Biochemist: The target is a TonB domain protein from Acinetobacter: MKKTILLGLVLSSLACTNLYSQDLDSIVNKNIPNESGSAQGQDDALLIVKKYKDTYQKEILNAWDVPANSAGTIARVRVLLTDKGELDQIIFLNEISKEFKLSIEQAIKKSTPFTLPENTIIRKMARNLTINFKAT

The starting nanobody, numbered sequentially like the target, is: EVQLVESGGGLVQPGGSLRLSCAASGFTFIAYDMSWVRQAPGKGLEWIGRIDIDGILDYNPSLKSLVTISRDNSKNTLYLQMNSLRAEDTATYYCARNDFDPYYAMDIWGQGTTVTVSS

A model of the two together, with the target as the first chain:
């Protein structure tokens, strides 16, 4: 029998971080679907969520102390946050060494809690992110 | 009203291909991971795979070579492409919405669409 519920997500990152706070939430609240799922509101929500997640990813990766002699190793990691932006769960989606796992766990713990968006739909979407940790 | 409605099932010959659709309504589709599950006659549920809100895929390893999951957020629709179908792929196929709390749980299910693979 398989209970297999593995695997996750990849997020890209970019630079425009602190610009996304309150003003974006105000704009998003005007356009986000209230559970109706309009196409325009969904596209706007995805853009806003991406910007928040890119900020979180950048903070995590900046805090990461890459283990020595690990170049070329990639870990796919899902990070789940509470509704308050606190670390809830870290899920490793591929096999990696214990040392590599510990380095990643420390980076995530040092970076959380995150400030979550105010909009309830965007907040729900921003609590679930997947990061590729690539040692270079 | 929260609904998932599968379609595209039917009779197909061994070696054939089929694409199933799952139309979602009544909830914010982009905010949820989505799964496909199947049930062969007289058997238990078998998880096929999941696609998350960012489009990242997770498949049952035993089915990975046979299926492709995709979603079209502009149409609130989930898809399952199946190729090289075999008699053992005869089943009712369900789409399901994944709950966030607990993560991986499936809280809303469609009615299912039946696929029969027979020569």

All structures and binding effects here come from computation rather than measurement.

True or false: Y104W, changing a CDR3 tyrosine that rests against target I91, boosts predicted affinity.

Structural biologist: False; predicted affinity stays about level, so the starting design remains our reference. The pose shifts, but tryptophan still meets I91, suggesting either ring serves.

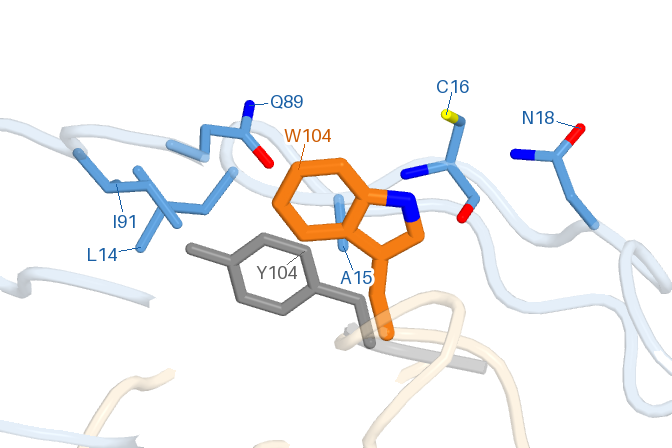
Y104W near target Q89 and I91, with the old side chain gray, the new one orange and target residues blue. Throughout, dashed lines are the polar contacts of just the one model drawn; the text counts only contacts that most of the models share.

Biochemist: In CDR1, I30 nestles against target Q42, L46 and M125. Up, down or flat: binding after I30H?

Structural biologist: Down, in the prediction, with no reliable pose. Polar histidine probably suits that largely greasy patch less well.

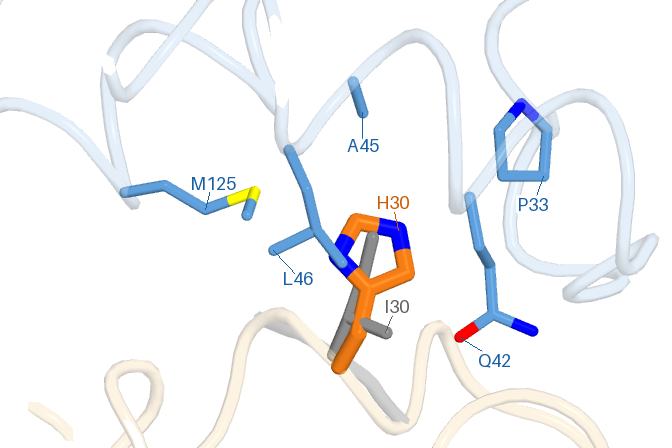
I30H beside target Q42, L46 and M125, overlaid on the earlier pose.

Biochemist: Binder A31 touches target M125. In CDR2, R50 lies near the similarly charged target R78, I56 grazes target R76, and D58 has no steady partner. Does combining A31L, R50G, I56L and D58E lose or gain affinity?

Structural biologist: It loses predicted affinity. The binder cannot be placed confidently, and no single mutation can be blamed.

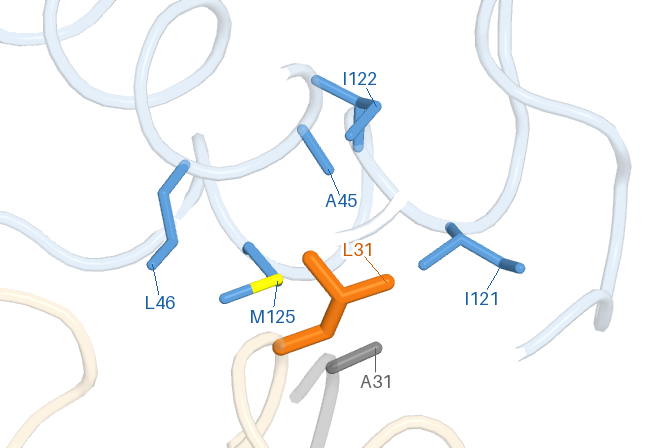
A31L near target I121 and M125.

Biochemist: True or false: D58F alone, replacing that unpartnered aspartate, raises affinity.

Structural biologist: False; computed affinity falls. No dependable pose emerges, and the starting contacts don't explain the loss.

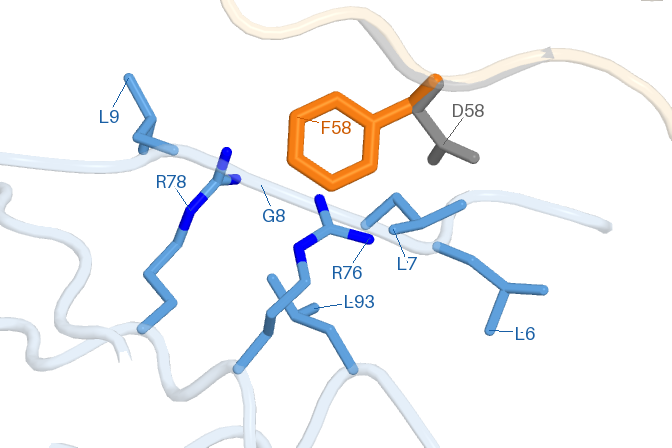
D58F near target R76, R78 and L93, overlaid on the earlier pose.

Biochemist: Next come T28I, F100H, P102R and Y104F. In CDR1, T28 brushes target I121. In CDR3, F100 lies against target L80, R127 and N128, P102 has no stable contact, and Y104 meets target I91. Up, down or flat?

Structural biologist: Far up in predicted binding, and this design becomes the reference. I28 settles against target E35 and I121. H100 touches target K124 and makes a backbone hydrogen bond with target N128. R102 has no steady partner, and F104 keeps I91.

As the pose shifts, binder D58 gains a salt bridge to target R76. Binder Y103 reaches target L93 but loses its hydrogen bond to target R78, and binder Y32 leaves K124. Added packing and new polar pairings plausibly help, but the credit cannot be divided among the mutations.

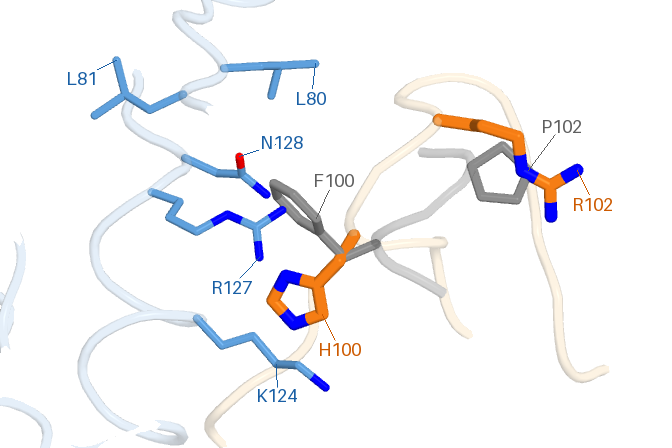
F100H and P102R with target L80, K124, R127 and N128.

Biochemist: Does I30S, shrinking the side chain against target Q42, L46 and M125, lose or gain affinity relative to this reference?

Structural biologist: It loses a great deal of predicted affinity. Serine hydrogen-bonds to Q42 and still touches L46, but gives up M125. The binder moves, losing H100's backbone bond to target N128 and Y103's contact with target L93. Hydrogen bonds apparently cannot replace nonpolar bulk here.

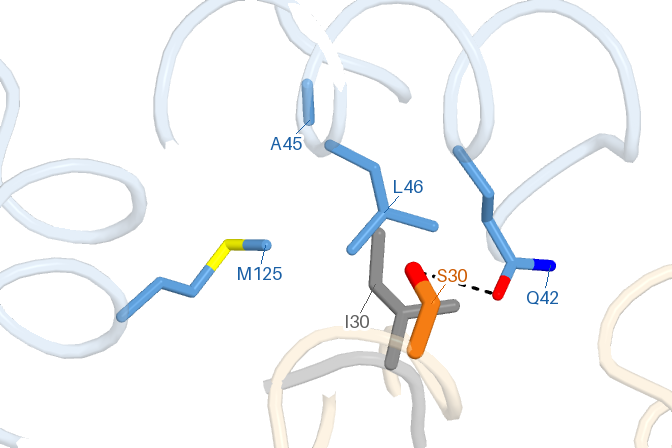
I30S with target Q42, L46 and M125.

Biochemist: Binder D52 and D101 form salt bridges with target R78 and R127, respectively; H100 meets target K124 and N128, and R102 is unpartnered. True or false: D52E, H100F, D101E and R102Y together boost affinity.

Structural biologist: False; modelled affinity drops. In a shifted pose, E52 keeps its bridge and hydrogen-bonds to target T130, which binder I56 leaves. F100 lies against target K124, R127 and N128 without the backbone bond, E101 loses its bridge, and Y102 stays unpartnered. Those lost polar links may matter, though none is isolated.

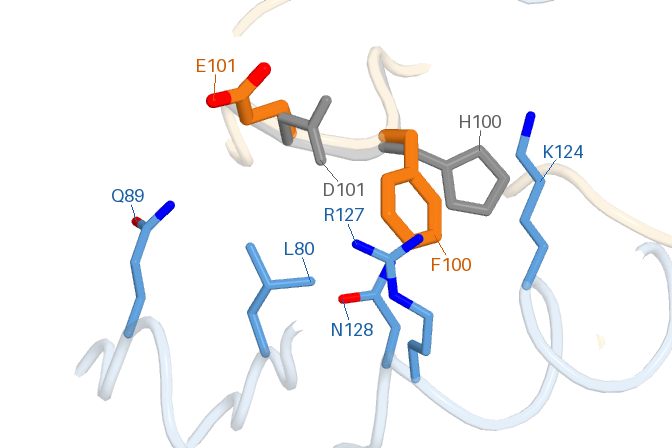
H100F and D101E near target K124, R127 and N128.

Biochemist: Binder I28 touches target E35 and I121, A31 meets target M125, I56 meets target T130, and Y103 spans target R78, L80, I91 and L93. Up, down or flat after I28M, A31I, I56S and Y103D?

Structural biologist: Far down, by prediction, with no trustworthy pose. Putting a charge against the mostly hydrophobic surface under Y103 is one suspect among the four changes.

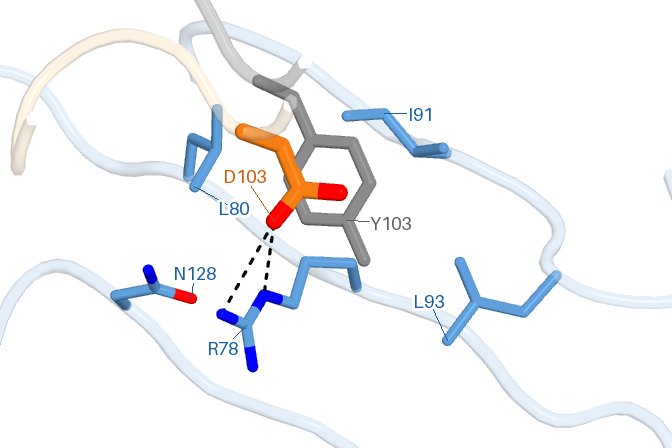
Y103D with target R78, L80, I91 and L93.

Biochemist: Does F104L, removing the ring beside target I91, lose or gain affinity?

Structural biologist: It is predicted to lose heavily. The pose changes, and leucine leaves I91, merely grazing target I5. An aromatic ring's reach and flat face probably help hold that contact.

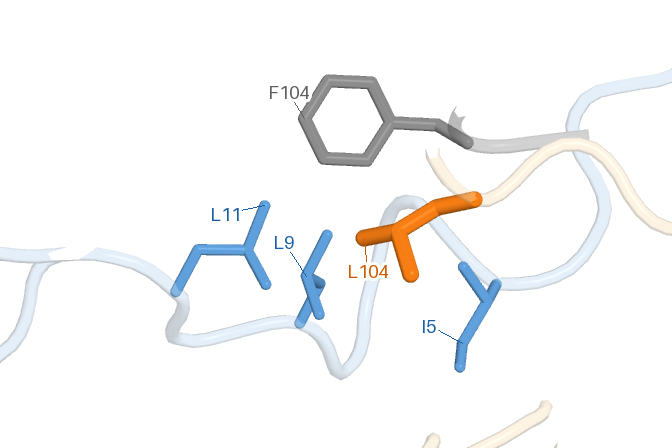
F104L with target I5, L9 and L11.

Biochemist: In CDR2, I53 leans on target M125. True or false: I53L improves affinity.

Structural biologist: False; expected affinity goes down. Leucine retains M125, but the binder shifts and H100 loses its backbone bond to target N128. Different branching may alter how the loops sit.

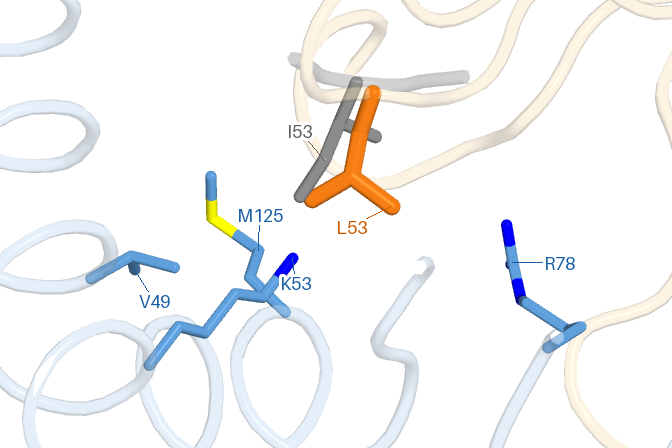
I53L near target V49, K53 and M125.

Biochemist: Binder D33 and D54 form salt bridges with target R78 and K53, respectively. L57 skims target R76, and Y103 covers the patch around target I91. Up, down or flat with D33W, D54Q, L57Q and Y103I?

Structural biologist: Sharply down in computed binding, and the placement is uncertain. Removing two paired acids and a broad ring could each contribute.

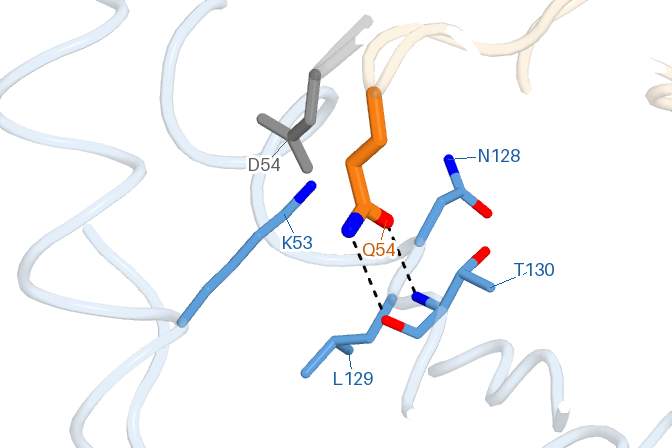
D54Q near target K53, N128 and T130.

Biochemist: Does A31V, enlarging the CDR1 alanine against target M125, lose or gain affinity?

Structural biologist: It gains predicted affinity and becomes the reference. The pose adjusts, and valine touches target K124 as well as M125. Its extra methyl groups likely fill space beside the methionine and the lysine's hydrocarbon stem. Larger leucine and isoleucine appeared only in losing combinations, so the size limit is unclear.

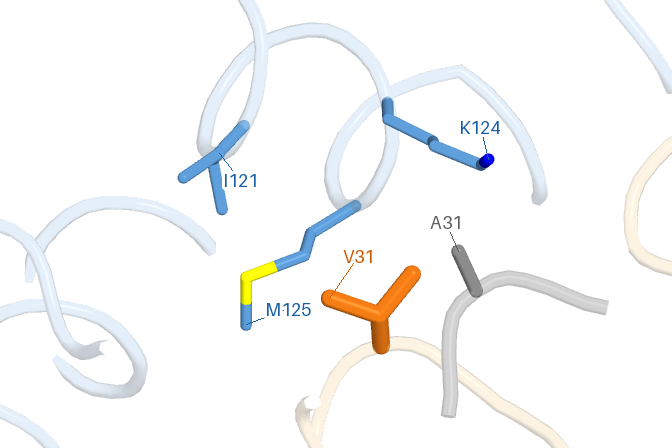
A31V with target I121, K124 and M125.

Biochemist: Binder I30 occupies the patch around target L46, R50 lies near target R78, and D54 and D58 pair with target K53 and R76. True or false: I30R, R50E, D54Y and D58R together raise affinity.

Structural biologist: False; predicted affinity falls steeply, without a convincing pose. Any relief of repulsion at position 50 is probably outweighed by removing two bridging acids and charging a hydrophobic contact.

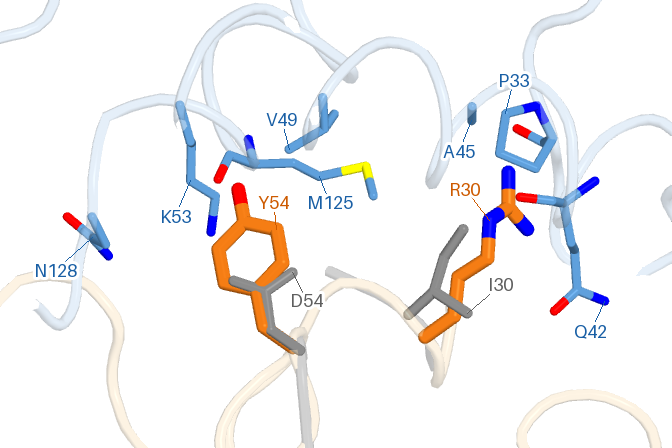
I30R and D54Y near target Q42, K53 and M125, overlaid on the earlier pose.

Biochemist: Up, down or flat for I30Q alone, where isoleucine meets target Q42, L46 and M125?

Structural biologist: Far down in modelled binding, with no settled placement. As with histidine and serine, polarity seems poorly tolerated here.

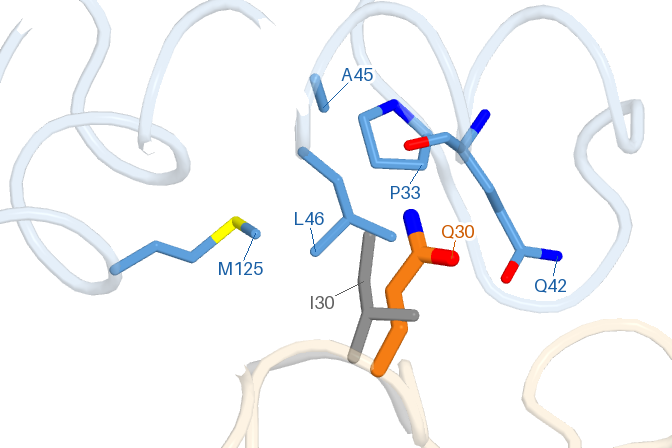
I30Q beside target Q42, L46 and M125, overlaid on the earlier pose.

Biochemist: Binder G26 brushes target E35, I30 holds that same patch, F104 meets target I91, and D107 lacks a steady partner. Does combining G26N, I30L, F104W and D107E lose or gain affinity?

Structural biologist: It loses greatly, the prediction says. L30 keeps the patch, N26 and E107 make no lasting contact, and W104 leaves I91, only skimming target I5. In the shifted pose, binder V31 loses target K124, while H100 loses its bond to that residue's backbone and its packing against target R127. A ring at 104 evidently doesn't guarantee the I91 contact, but the responsible mutation is unresolved.

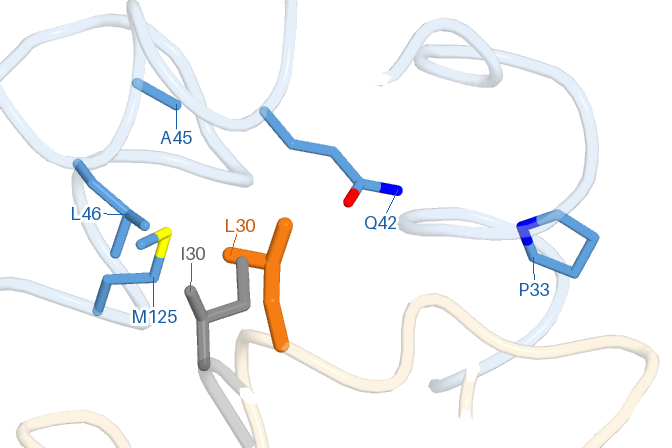
I30L with target Q42, L46 and M125.

Biochemist: Which design is best overall?

Structural biologist: The one carrying T28I, A31V, F100H, P102R and Y104F, predicted to bind far better than the start, with a confidently modelled interface: EVQLVESGGGLVQPGGSLRLSCAASGFIFIVYDMSWVRQAPGKGLEWIGRIDIDGILDYNPSLKSLVTISRDNSKNTLYLQMNSLRAEDTATYYCARNDHDRYFAMDIWGQGTTVTVSS

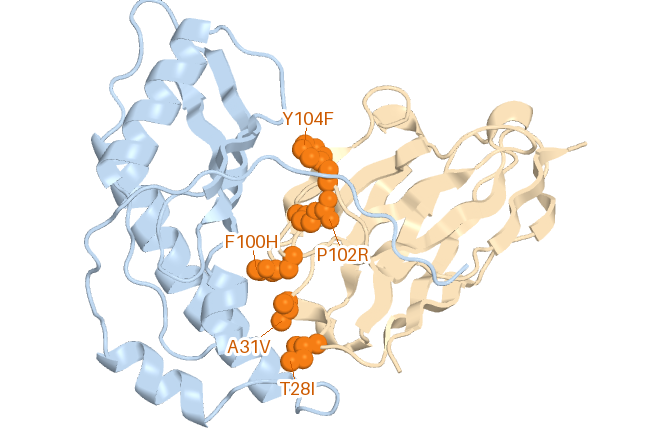
The final complex, with the target pale blue, the binder pale orange and the mutated side chains as orange spheres.

Biochemist: What does this target want from a binder?

Structural biologist: The predictions favor branched nonpolar side chains at binder I28, I30, V31 and I53, covering the helical surface around target L46, I121 and M125. They also favor acids facing the target's positive charges: binder D33 and D52 at target R78, D54 at target K53, D58 at target R76, and D101 at target R127. In CDR3, they favor H100 hydrogen-bonding to target K124, R127 and N128, with aromatic Y103 and F104 around target I91. Support for I28, H100, Y103 and most of the acids rests on contacts and combined mutations.

The predictions argue against polar residues at binder position 30, leucine at 53 or 104, phenylalanine at 58, and combinations that strip away the paired acids or the ring at 103.